The target was Armadillo repeat-containing protein 8.

Target sequence: MACVLEAPLRMSVLSEVTASSRHYVDRLFDPDPQKVLQGVIDMKNAVIGNNKQKANLIVLGAVPRLLYLLQQETSSTELRTECAVVLGSLAMGTENNVKSLLDCHIIPALLQGLLSPDLKFIEACLRCLRTIFTSPVTPEELLYTVR

Starting minibinder sequence: EEDVEELKEEALAYAGDEESGDDVVIVMKLIKGWDEDIKQRVLERVKAVLKLMRREDEEDEEEEEQ

The predicted pose of the binder on its target:
Amino acid sequence: MACVLEAPLRMSVLSEVTASSRHYVDRLFDPDPQKVLQGVIDMKNAVIGNNKQKANLIVLGAVPRLLYLLQQETSSTELRTECAVVLGSLAMGTENNVKSLLDCHIIPALLQGLLSPDLKFIEACLRCLRTIFTSPVTPEELLYTVR
Amino acid sequence: EEDVEELKEEALAYAGDEESGDDVVIVMKLIKGWDEDIKQRVLERVKAVLKLMRREDEEDEEEEEQ
């Protein structure tokens, strides 16, 4: 009965991955701002080299929440910067990720970030913009190219 | 509608190289409708940040060459 023994193990691994993605998104909604900040930092590290994790986080609604945190005046500069870094990592994933980011209106949010006095935050926003505009799915009319 | 060759020349002067100039063109197009004072402040900060980004990229290349 090898299938029975391996089936529980496989389900446990899949459940752990799904729970991990949901756990990261849930932390973005913590009422304690220090836990939110740590949650974004942990999310940043969890997506490195992990396109499945990036896709799971997007499906679970991470992008609208990260953009909300990035735009809130009550968010610390560190939190806003970490959100921009995570969003940039998501943009480096698949082309579907870029499309999802565009559908959530990321570009106006990143432009607003360029008004910040904090150069590290501006850098995170610029790197994210660069990734988005080098993607083939990004509409060229947003970047009007002259002949 | 504006002369894009002039925009690219201005972006190159801000950035100092063609790759950084592409980043400046992106920003210039996206903030085109903003007040001039705000655009100048943003572009000065973007120039400073692109300089930092270029330095970071050069340091990575030097490590690879050993």

All structures and binding effects described here were computed, and none was measured.

The first candidate carried R45N in the binder's third helix, where Arg45 had hydrogen-bonded to the backbone of target Leu115 and Ser116 and rested against Ile122. The predicted effect was positive, making this the incumbent, the design on which further changes were built. Asn45 bonded to the backbone of target Leu114 and Ser116 and kept the Ile122 contact, while binder Ile38 and Arg41 reached target Leu115. The shorter side chain probably let the helix settle closer.

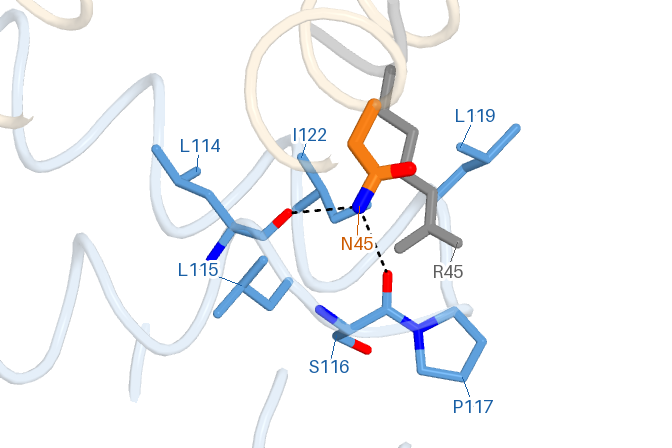
R45N, with the old side chain gray, the new one orange and target residues, including Leu114, Ser116 and Ile122, blue. In every panel, a dashed line is a polar contact in that particular model; a bond that most other predictions lack is treated as absent in the text.

Next came E19K in the second helix and A48E in the third. Glu19 had grazed target Arg130, and Ala48 target Leu119. By the model, this candidate was more likely to bind, and both changes were kept. Lys19 put a like charge near Arg130, and Glu48 still only brushed Leu119. Salt bridges gained from binder Glu56 and Asp57 to target Arg127 may better explain the result.

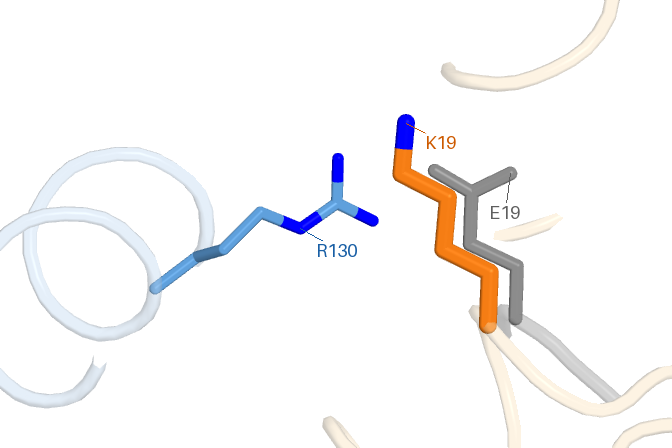
E19K beside target Arg130.

G21K, W34K and E36D were tried together. Of the old residues, only Trp34, in a loop, had a steady partner, target Leu111. The effect was predicted to be positive, and the candidate became the incumbent. Lys34 skimmed target Leu111 and Arg147, while the other two stayed clear. Binder Asp23 and Leu30 gained contacts with target Leu126 and Leu129, respectively, so the second helix may have seated better, though no single change could be credited.

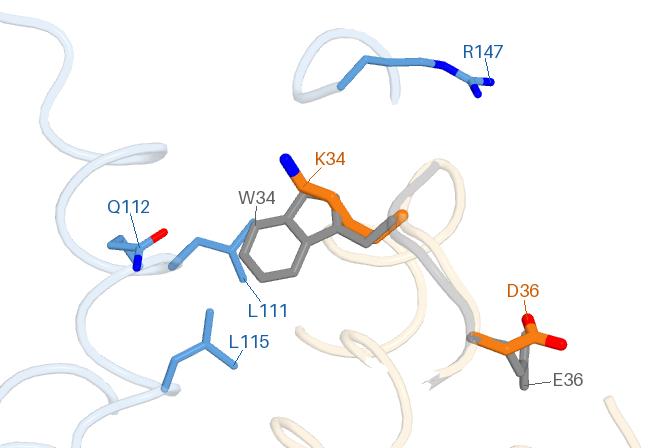
W34K and E36D with target Leu111, Gln112, Leu115 and Arg147.

Another candidate combined R41I, V46A and M53W along the third helix. Arg41 had lain against target Leu115, Val46 lightly against Leu126, and Met53 against Glu123 and Arg127. The model rated it far less likely to bind, and the incumbent stayed. Positions 41 and 46 kept their partners, and Trp53 spread across target Glu123, Leu126, Arg127 and Arg130, hydrogen-bonding to Glu123. Its bulk may have strained the fit, but the contacts did not explain the loss.

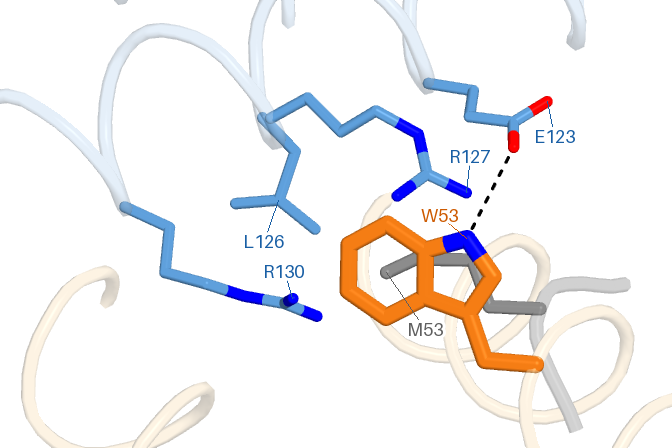
M53W among target Glu123, Leu126, Arg127 and Arg130.

K19A and L52G shortened Lys19, which by now leaned on target Arg130, and Leu52, which brushed target Leu119, Lys120 and Glu123. The predicted effect was strongly negative, so both were dropped. Neither new residue held a contact, the binder shifted, and its Leu30 left target Leu111 and Leu129. Glycine tends to destabilize helices and may have loosened the third.

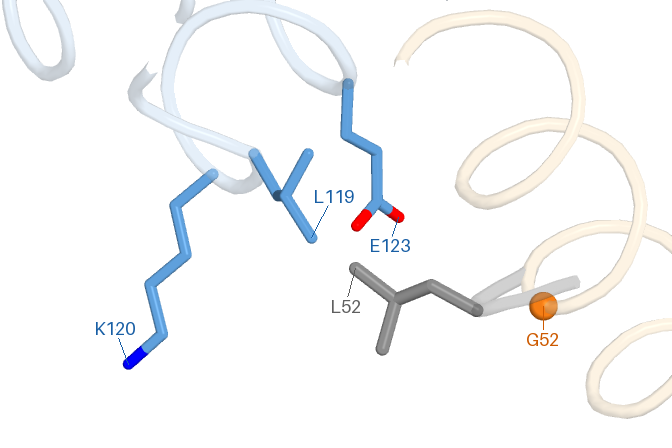
L52G near target Leu119, Lys120 and Glu123.

D3S, in the opening loop, and D60A, late in the third helix, replaced aspartates with no steady target partner. This candidate was modelled as more likely to bind and took over as incumbent. Neither new residue engaged the target, so the contacts offered no explanation. Trimming the binder's considerable negative charge was one possible cause.

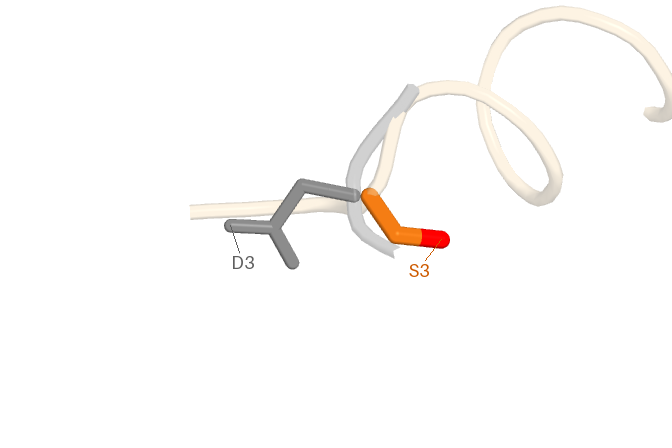
D3S, with no target residue close enough to draw.

S20K, D23E, I31Y and V49N followed. Ser20 had grazed target Arg130 and Ile31 target Leu111. Asp23 had salt-bridged to target Arg130 and touched Leu126, while Val49 sat among target Leu119, Ile122 and Glu123. Binding became far less likely by the model, and the candidate was discarded. It could not be placed on the target with confidence. A polar asparagine facing a largely hydrophobic patch was a plausible cause, though any of the changes could have contributed.

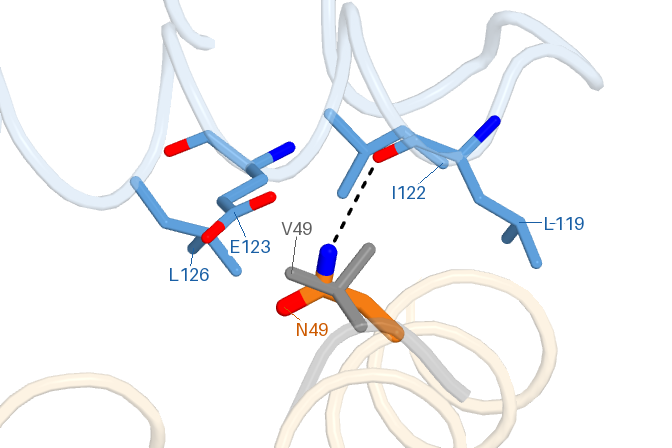
V49N with target Leu119, Ile122, Glu123 and Leu126.

K19R and M53E altered residues resting on target Arg130 and Glu123, respectively. The predicted effect was about neutral, leaving the incumbent in place. Arg19 stayed against Arg130, and Glu53 formed a salt bridge with target Arg127 while sitting near the negative Glu123. Attraction and repulsion may have roughly cancelled.

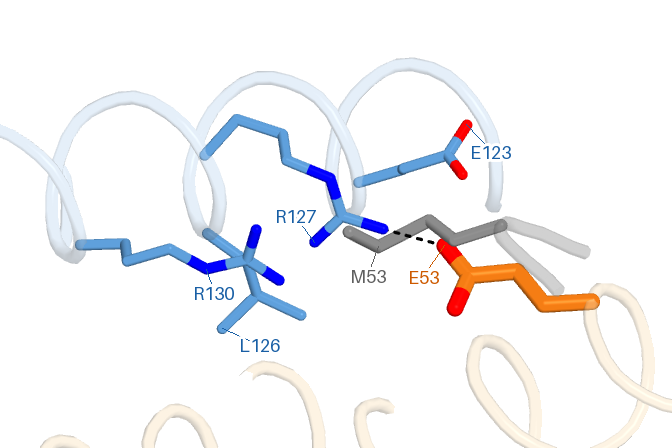
M53E alongside target Glu123, Leu126, Arg127 and Arg130.

The next candidate joined D23F, I31W, M53E and E56Y. Asp23 and Glu56 had formed salt bridges with target Arg130 and Lys120, Ile31 had skimmed Leu111, and Met53 had touched Glu123. It was far less likely to bind, by the model, and was set aside. Phe23 and Trp31 found extra hydrophobic contacts and Glu53 paired with Arg130, but Tyr56 held nothing and the binder moved. The added packing apparently could not replace the original salt bridges.

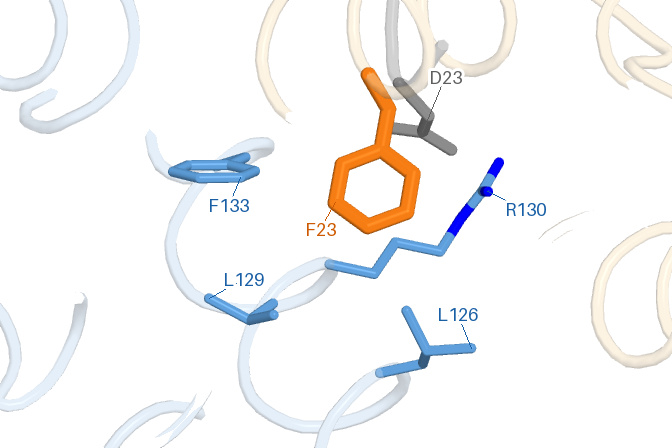
D23F with target Leu126, Leu129, Arg130 and Phe133, the old binder overlaid on the new pose.

K29I changed only Lys29, which lay in the second helix against target Leu143. A large negative effect was predicted, and the lysine was retained. Ile29 still met Leu143, but binder Leu30 lost it, and binder Asp23 and Lys34 lost packing against target Arg130 and Arg147. The site may have needed lysine's particular combination of length, flexibility and charge.

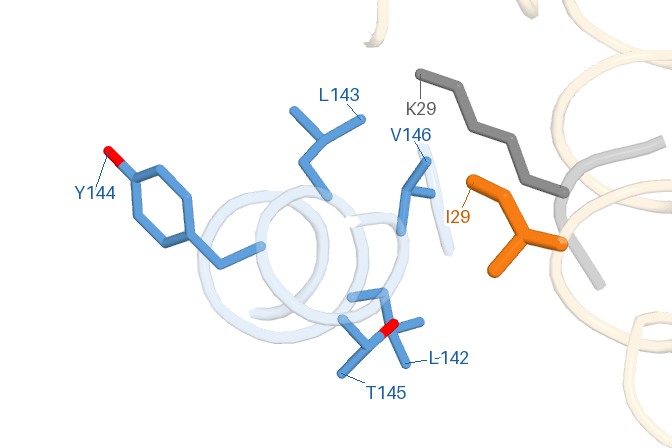
K29I beside target residues Leu142 through Val146.

K19L and K29R replaced the lysines touching target Arg130 and Leu143. The model found this pairing much less likely to bind, and the incumbent stood. Leu19 had no steady partner, while Arg29 hydrogen-bonded to the backbone of target Leu142 and Thr145 and reached Leu111. The binder shifted, and its Leu30 lost Leu111. Arginine may have drawn the helix out of place, although its effect was not isolated.

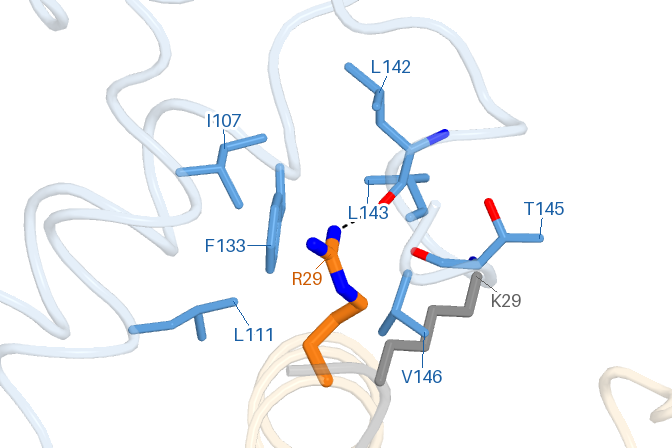
K29R near target Leu111, Leu142, Leu143 and Thr145, the old binder overlaid on the new pose.

R41Q, V42I, L52M and M53K all fell in the third helix. Arg41 had touched target Leu115, Val42 both Leu114 and Leu115, and Met53 Glu123, while Leu52 grazed Leu119, Lys120 and Glu123. The predicted effect was positive, and all four were carried forward. Met52 now lay against Leu119 and Lys120, and the others kept their partners. Binder Ile26 gained target Arg130 and binder Val46 gained target Leu126, suggesting a snugger fit across both helices.

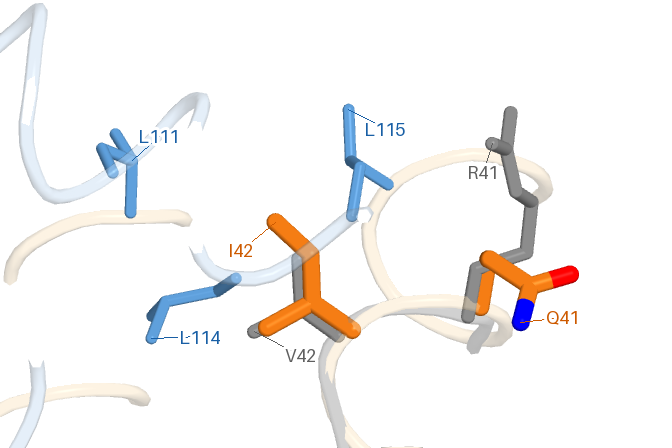
V42I and R41Q with target Leu111, Leu114 and Leu115.

E62G replaced a glutamate near the end of the third helix that had no lasting target contact. The modelled likelihood of binding hardly moved, and the change was not adopted. Gly62 was equally unengaged, although binder Leu30 picked up target Ile107. The position probably lay too far from the interface to matter.

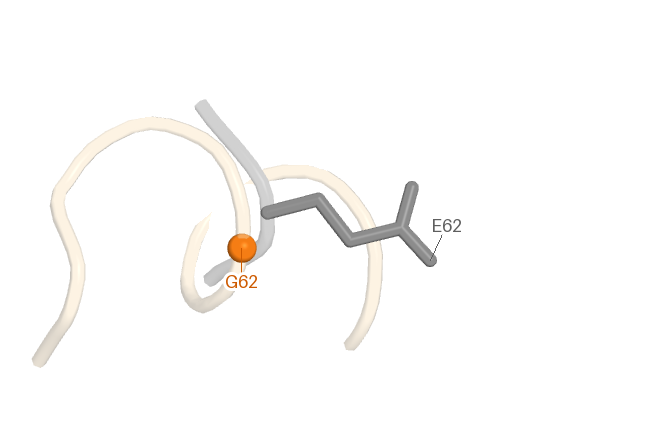
E62G, the old binder overlaid on the new pose, with no target residue near enough to draw.

In the candidate with D22L, V25D and E65V, only Asp22 had previously touched the target, faintly at Arg130. The predicted effect was roughly neutral, so the incumbent remained. Leu22 settled against Arg130 and binder Leu30 reached target Ile107, while Asp25 and Val65 stayed clear. The extra packing seemed to add little.

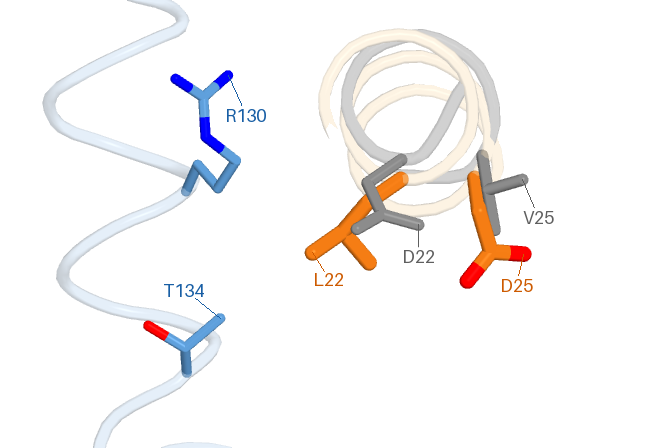
D22L and V25D near target Arg130 and Thr134.

D22L was then paired with I38L, at positions that had lightly touched target Arg130 and Leu115. By the model, this candidate was about as likely to bind as the incumbent, which was kept. Both leucines made fuller contact with those partners, perhaps too near the interface's edge to help.

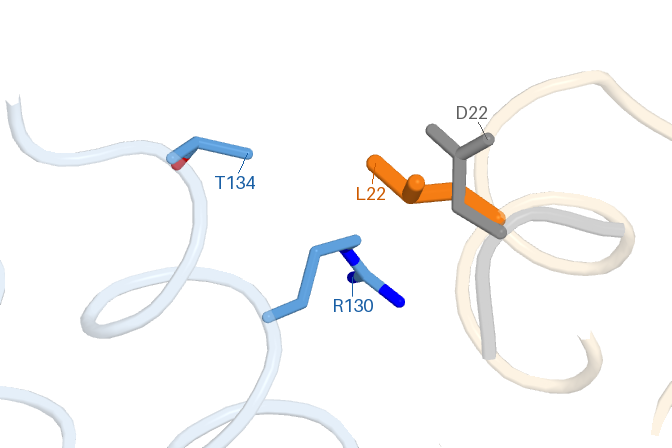
D22L with target Arg130 and Thr134.

K19A, D22Q, V27T and E44Q came next. Lys19 had rested on target Arg130, Asp22 had grazed it, Val27 had brushed target Leu114 and Leu126, and Glu44 had no partner. No clear effect was predicted, and none was kept. Ala19 and Gln22 both met Arg130, Thr27 kept its light contacts, and binder Asn45 lost its bond to target Ser116. Tolerance of K19A here hinted that L52G had driven the earlier loss, though the backgrounds differed.

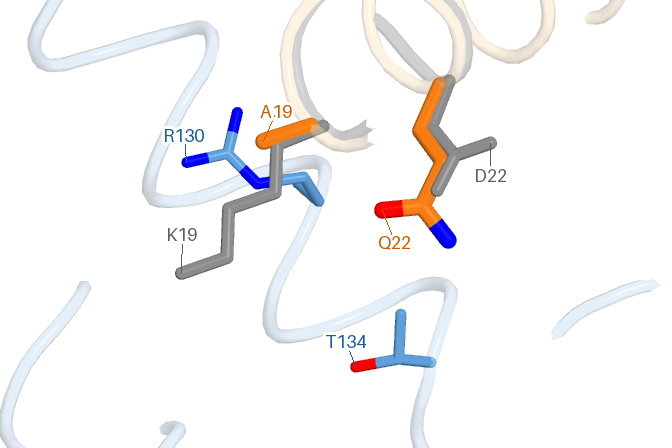
K19A and D22Q beside target Arg130 and Thr134.

D22L was also tried alone, replacing the aspartate that skimmed target Arg130. Its predicted effect was essentially neutral, and the incumbent held. Leu22 again lay against Arg130, while binder Lys53 came near the like charge of target Arg127. Extra packing at position 22 appeared to bring no net benefit.

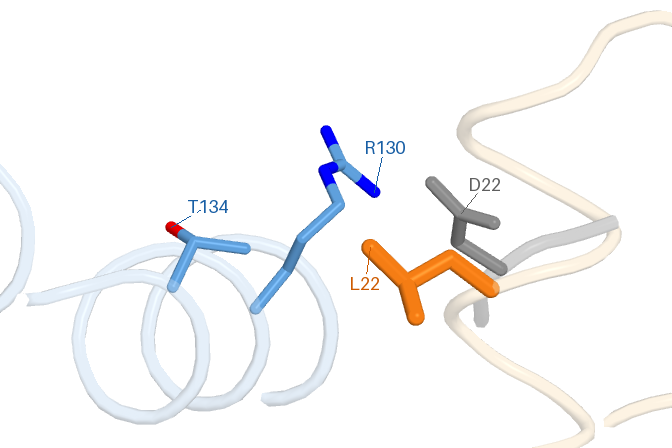
D22L next to target Arg130 and Thr134.

The best design overall carried D3S, E19K, G21K, W34K, E36D, R41Q, V42I, R45N, A48E, L52M, M53K and D60A. By the model, it was far more likely to bind than the starting minibinder, and its interface was confidently predicted.

Final sequence: EESVEELKEEALAYAGDEKSKDDVVIVMKLIKGKDDDIKQQILENVKEVLKMKRREDEEAEEEEEQ

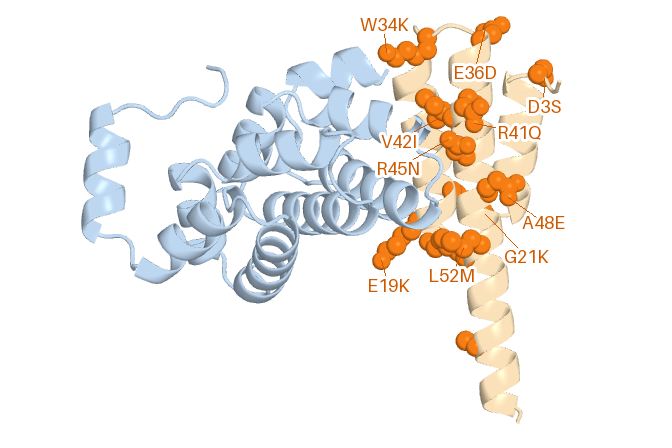
The whole final complex, with the target pale blue, the binder pale orange and side chains that differ from the start as orange spheres.

The predictions favored two helices presenting aliphatic side chains to the target's leucine-rich surface. Binder Ile26 and Leu30 together covered target Leu111, Leu129 and Phe133, while binder Ile42, Val46, Val49 and Met52 covered target Leu114, Leu115, Leu119, Ile122 and Leu126. Polar anchors completed the fit: a short hydrogen-bonding side chain at binder position 45 for the target backbone, and acidic residues at 23 and 56 for target Arg130 and Lys120.

Single changes gave the clearest support to binder Asn45 and Lys29, although Lys29 was not among the final design's steady contacts. Leucine at 22 and glycine at 62 made little difference. The predictions argued against isoleucine at 29 and, less certainly because these came in combinations, against arginine at 29, a polar residue at 49, glycine at 52, tryptophan at 53 and aromatic replacements for the salt-bridging acids.